# Interface variants of a minibinder against a bacterial aldolase

The surface that this minibinder covers on bacterial 4-hydroxy-4-methyl-2-oxoglutarate aldolase centres on a helix, where aliphatic side chains lie among charged and polar ones. The surrounding loops add arginine, lysine and aspartate residues. The binder, 84 residues long, meets this mixed surface with its own helices and loops.

Target sequence: MTFHTADLSDGFPDKTRVPEPLFTNYGGRVRLSGPVATVRVRDDNVLVREALETVPEGTVVVVDGGGSKRCALVGGNLAKTAAERGLGGIVVNGCVRDAHELAALDLGVLALATHPKKSAKNGTGERDVPVLLGGVEIAPGEYLYADADGLLVSPERLL

Starting binder sequence: MTELERAKKAYNEASARYYEAMARGGGKPAEKSEEAQRLYRQAFEKFLAYHLVLAREKKAKGEEDEDDLEEELLERALKAVRAQ

All structures and binding outcomes here are computed predictions, not measurements. Each variant is made from and compared with the baseline, the best design so far, which is initially the starting binder.

## D68W

The model suggests that D68W leaves affinity for the target far lower than before. Binder Asp68 lies in a loop and only grazes target Arg49. With tryptophan there, the binder cannot be placed reliably. So marginal a contact does not explain the loss, although the loop may be unable to accommodate a bulky ring.

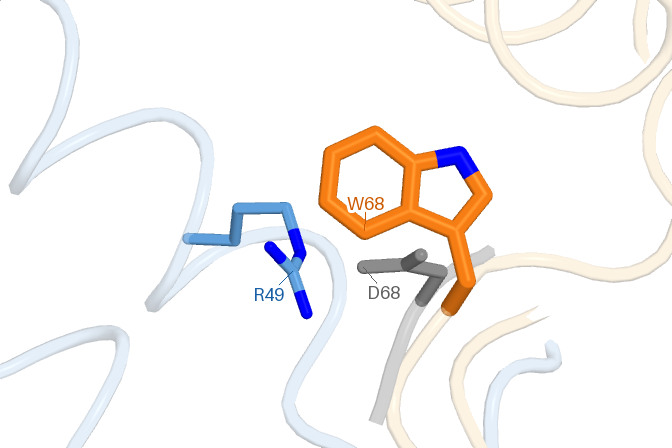
D68W beside target Arg49, with the old side chain gray, the new one orange and target residues blue. In every panel, a dashed line is a polar contact in that particular model; the description keeps to bonds found in a majority of the models.

## Y11N+F47E

The Y11N+F47E variant is likely to bind much less avidly than the baseline. Tyr11, on the binder's first helix, hydrogen-bonds to target Glu53 and rests against it and Thr54. Phe47, on the second, covers target Val46, Arg49 and Glu50. No dependable complex emerges once both rings are gone. Lost packing and a new carboxylate near Glu50 are plausible causes, but the mutations cannot be separated.

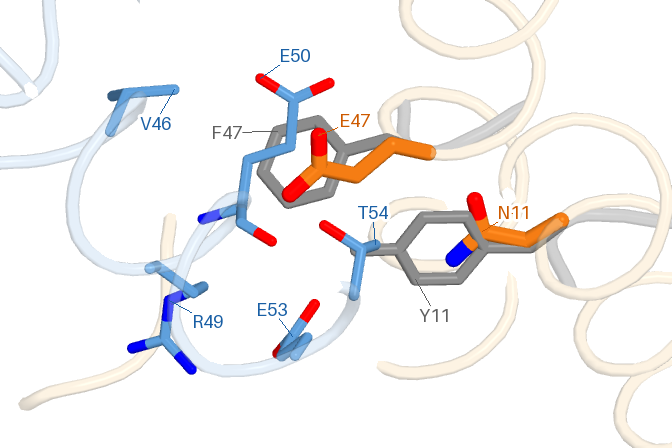
Y11N+F47E laid onto the earlier pose, with target Val46, Arg49, Glu50, Glu53 and Thr54.

## L69D

Introduced into this binder, L69D is a severe setback for predicted binding. The binder's loop residue Leu69 lies against target Arg49 and Lys121, whereas the aspartate variant has no well-defined binding position. Although these partners are positively charged, their long hydrocarbon stems probably favor a nonpolar neighbour.

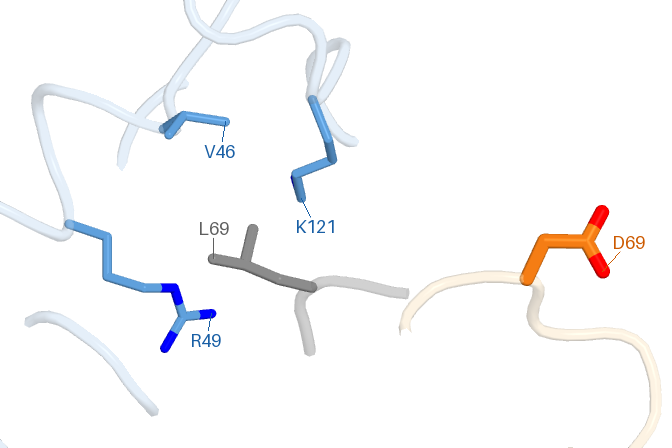
L69D laid onto the earlier pose, with target Val46, Arg49 and Lys121.

## F44P

Under F44P, modelled binding is far worse. Binder Phe44 contacts target Leu47 and Glu50 from the second helix, and its replacement leaves the arrangement of the complex uncertain. Proline removes the aromatic surface and, lacking a backbone amide hydrogen, may also distort the helix.

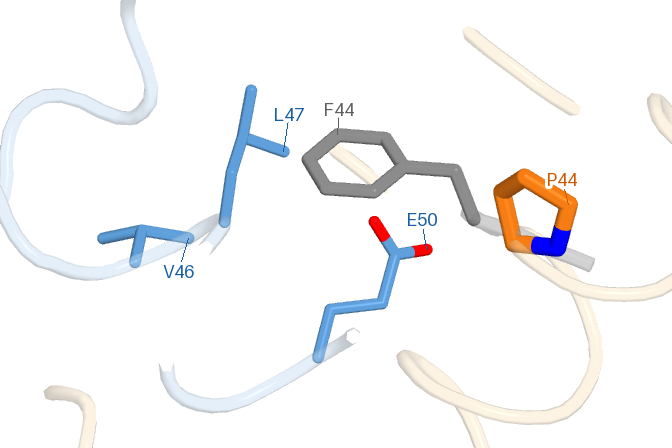
F44P with target Val46, Leu47 and Glu50.

## H51N

According to the prediction, H51N binds far worse than the baseline. His51, on the binder's second helix, forms a hydrogen bond with target Glu53. The shorter asparagine may lack the necessary reach or shape, but the variant's structure is too uncertain to confirm this.

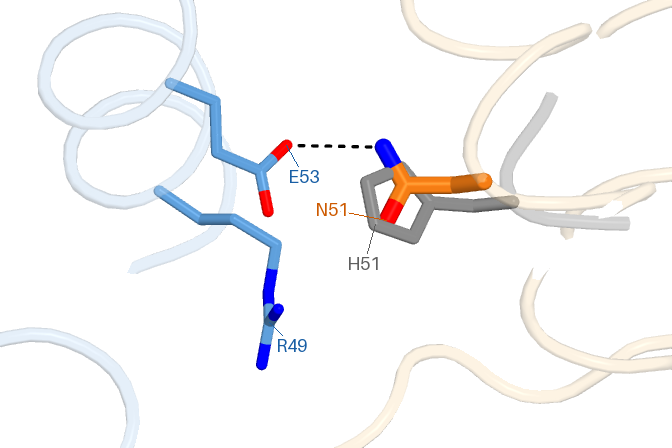
H51N with target Arg49 and Glu53.

## D65G+D67E

In this model, D65G+D67E appears to weaken binding. Both aspartates, in a binder loop, hydrogen-bond to target Asn77, and both bonds disappear. Gly65 makes no lasting contact, while Glu67 preserves the backbone hydrogen bond to target Arg49 and the salt bridge with Arg97, still near the like-charged Asp98. Releasing Asn77 or loosening the loop with glycine could account for the decline.

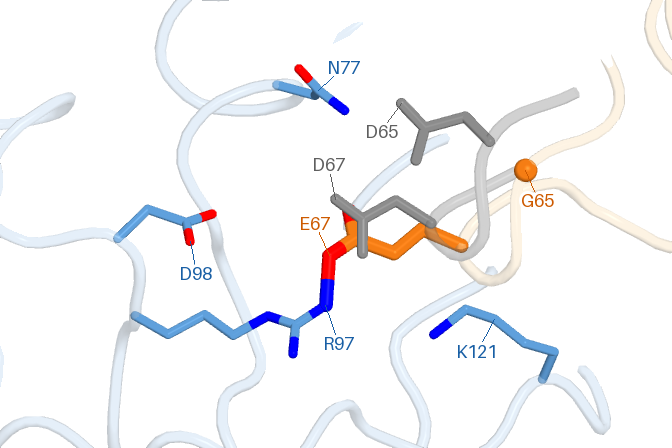
D65G+D67E with target Asn77, Arg97, Asp98 and Lys121.

## L73F

The model suggests that L73F raises affinity greatly. On the binder's third helix, Leu73 scarcely reaches target Lys121, whereas Phe73 settles against target Val46, Asn122 and Gly123. The larger ring appears to fill space between the target's helix and an adjacent loop. This variant becomes the baseline.

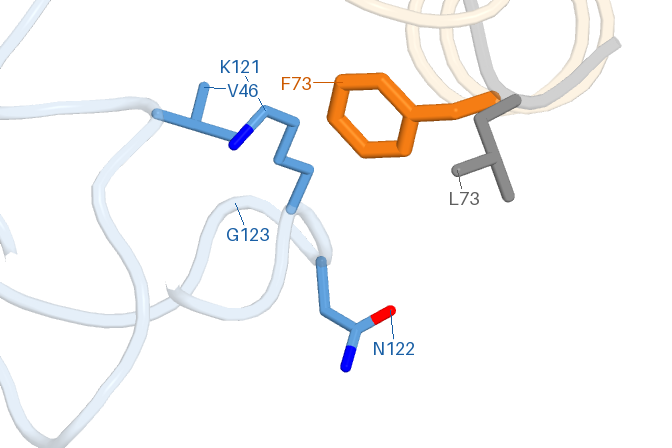
L73F with target Val46, Lys121, Asn122 and Gly123.

## P29F

The P29F variant is expected to bind about as well as the baseline. Pro29, in a binder loop, touches target Pro140, while phenylalanine instead meets target Pro130 and Ala139. One nonpolar contact seems to be traded for another of similar value, and Pro29 is retained.

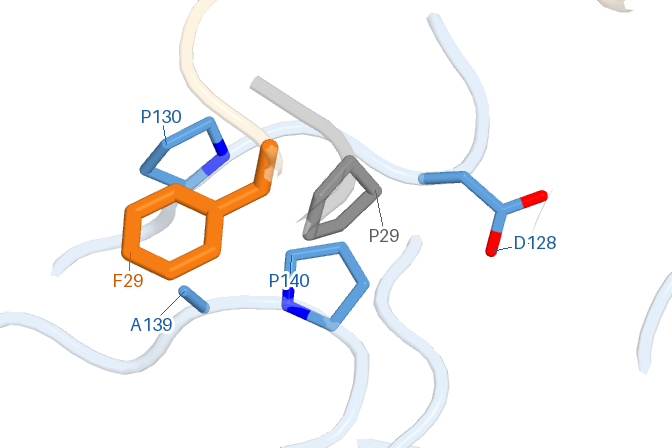
P29F with target Asp128, Pro130, Ala139 and Pro140.

## A30G+F44Y

Introduced together, A30G+F44Y improve predicted binding. The binder's loop residue Ala30 has no persistent contact, and Gly30 only brushes target Pro130. Binder Tyr44 keeps the ring's packing against target Leu47 and Glu50. Its hydroxyl may suit the partly polar surroundings, or glycine may relax the loop, but the contacts do not settle the matter. Both mutations are carried forward.

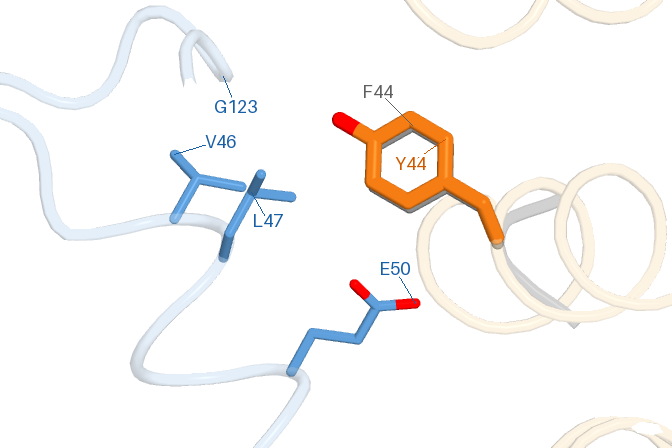
F44Y with target Val46, Leu47, Glu50 and Gly123.

## F73L

Under F73L, computed binding is worse. The reversion gives up the binder's contacts with target Val46, Asn122 and Gly123 for a glancing approach to Lys121. This supports the value of the ring in a second sequence background, and Phe73 stays.

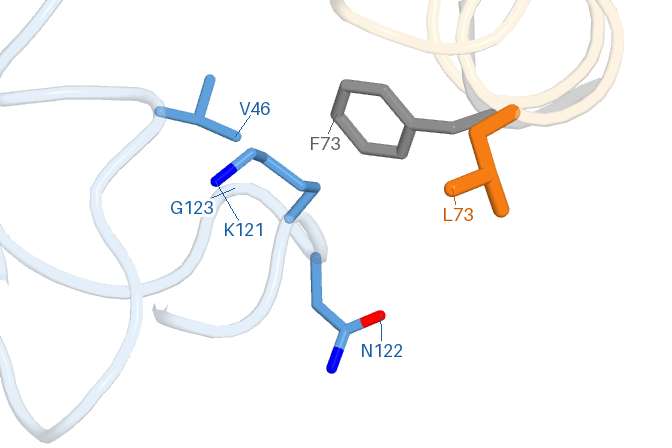
F73L with target Val46, Lys121, Asn122 and Gly123.

## D67E

According to the prediction, D67E binds much as the baseline does. Either acid at this binder position provides a backbone hydrogen bond to target Arg49, a hydrogen bond to Asn77 and a salt bridge with Arg97, although glutamate comes close to target Asp98. The earlier D65G+D67E loss may therefore reflect the glycine or the combination, though the baseline has since changed. Asp67 is retained.

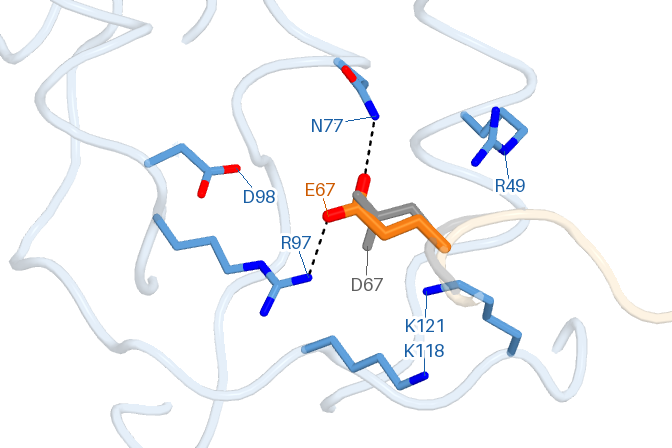
D67E with target Arg49, Asn77, Arg97, Asp98, Lys118 and Lys121.

## M22Y

In this model, M22Y appears to leave the binder worse at binding the target. Met22, on the binder's first helix, skims target Asp128, while tyrosine leans on target Pro140. The new contact does not explain the decline, and the mutation is dropped.

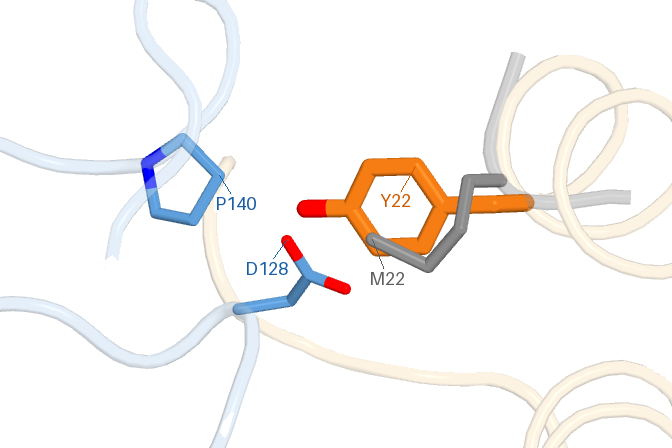
M22Y with target Asp128 and Pro140.

## H51Q

The model suggests that H51Q lowers affinity sharply. Glutamine preserves the hydrogen bond to target Glu53, yet binder Tyr11 loses its own bond to that residue and binder Phe47 parts from target Val46. Taken with H51N, this suggests that the imidazole ring supplies a fit that neither amide reproduces.

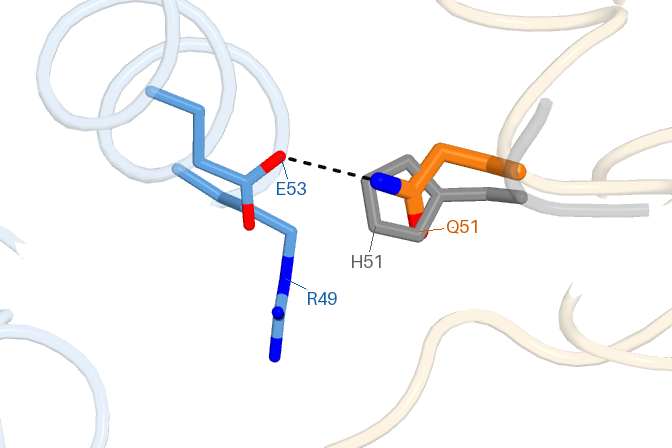
H51Q with target Arg49 and Glu53.

## Y11M

The Y11M variant is predicted to bind more avidly than the baseline. Methionine gives up tyrosine's contacts with target Glu53 but stays against Thr54. Along the same helix, binder Ser15 gains a hydrogen bond to the Thr54 backbone, and binder Tyr19 leaves Thr54 to contact and hydrogen-bond with target Asp128. Meanwhile, binder Phe47 loses target Val46, and binder Asp67 its bond to target Asn77. The flexible side chain may let the first helix seat well enough to outweigh these losses. Y11M joins the baseline.

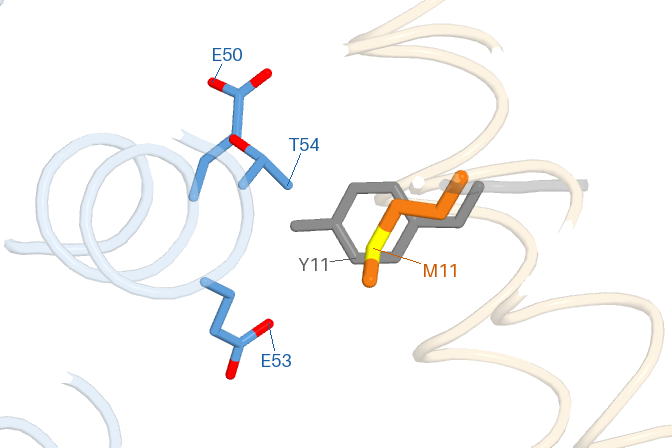
Y11M with target Glu50, Glu53 and Thr54.

## F47N+L69Q

Introduced into this binder, F47N+L69Q is a major setback for modelled binding. Binder Asn47 stays against target Glu50 and bonds to Glu53, but loses the ring's contact with Arg49. Binder Gln69 keeps none of leucine's packing against target Val46, Arg49 and Lys121. Binder His51 gains contacts with Arg49 and Glu53, while binder Asp67 loses its links to Arg49 and Arg97. The new contacts seem a poor substitute for nonpolar cover around Arg49, though neither mutation is isolated.

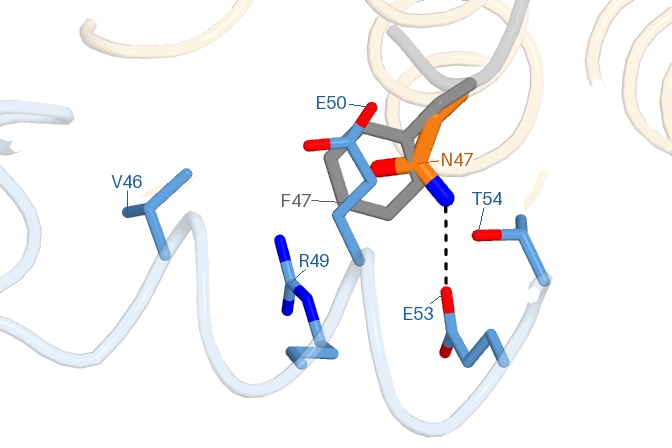
F47N with target Val46, Arg49, Glu50, Glu53 and Thr54.

## K32E+L69K

Under K32E+L69K, predicted binding is much worse. The binder's loop residue Lys32 hydrogen-bonds to the backbone of target Arg127, whereas glutamate merely grazes the like-charged Asp128. Lys69 abandons leucine's contacts with target Val46, Arg49 and Lys121. Binder Tyr19 and Glu66 also lose their bonds to target Asp128 and Lys118, respectively. Gains elsewhere, including a salt bridge from binder Glu70 to Arg49, apparently do not compensate. Either mutation could be responsible, although the result fits a preference for nonpolar packing at position 69.

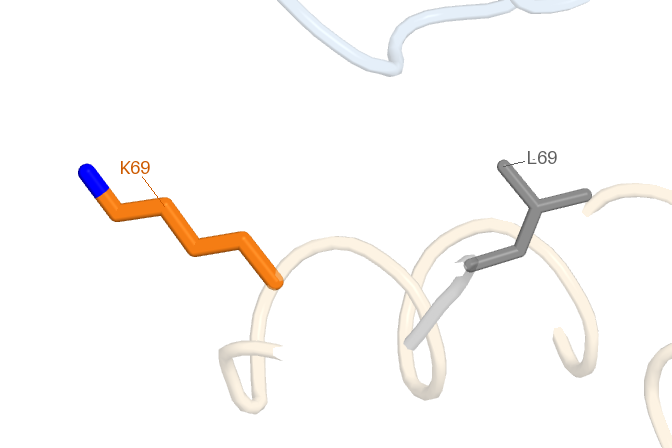
L69K with the old binder laid onto the new pose and no target residue near enough to draw.

## S15L

According to the prediction, S15L binds worse than the baseline. Ser15, on the binder's first helix, both touches target Thr54 and hydrogen-bonds to its backbone, while leucine keeps only the packing. Binder Met11 loses Thr54. At target Asp128, binder Tyr18 loses its packing and Tyr19 its hydrogen bond, although Lys32 gains a contact. The larger side chain probably shifts the helix, and Ser15 is retained.

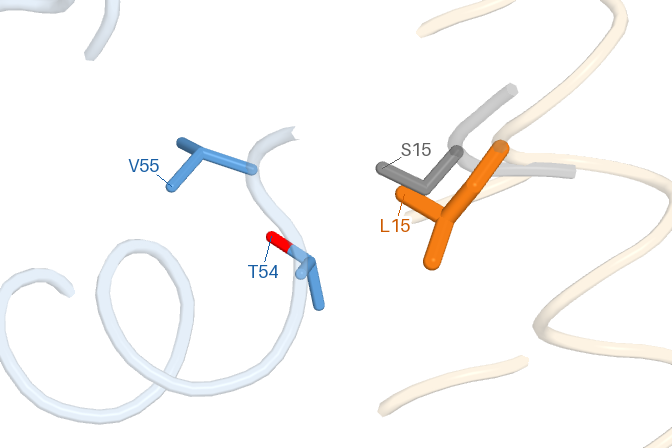
S15L with target Thr54 and Val55.

## Y11M+A30G+F44Y+L73F

The best design overall combines these four mutations. It is predicted to bind far better than the starting binder, and its interface is modelled with confidence.

Final binder sequence: MTELERAKKAMNEASARYYEAMARGGGKPGEKSEEAQRLYRQAYEKFLAYHLVLAREKKAKGEEDEDDLEEEFLERALKAVRAQ

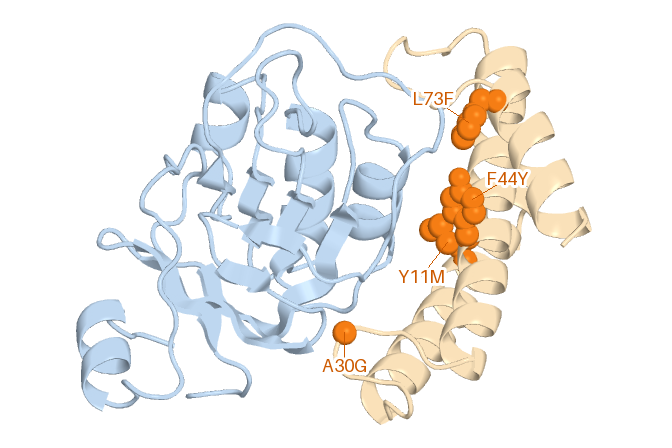
The final complex, with the target pale blue, the binder pale orange and side chains that differ from the start as orange spheres.

The predictions favor nonpolar cover over the target's helix, despite its many charges. On the binder, this means aromatic rings at positions 44 and 47, leucine at 69 against target Val46, Arg49 and Lys121, and phenylalanine at 73 reaching target Asn122 and Gly123. Beside target Thr54, they favor methionine over tyrosine at binder position 11 and a small hydrogen-bonding serine at 15.

Polar contacts surround this packing. Histidine is preferred at binder position 51, facing target Glu53, and either acid serves at 67, facing target Arg97. Binder Tyr18, Tyr19, Lys32, Tyr40 and Glu66 engage target Asp128, Arg127, Glu50 and Lys118 between them, although none is tested alone.

The predictions disfavor proline at binder position 44, amides at 51, added bulk at 15, 22 or 68, and variants that put polar or charged residues at 47 or 69, with the evidence at 47 coming only from paired mutations.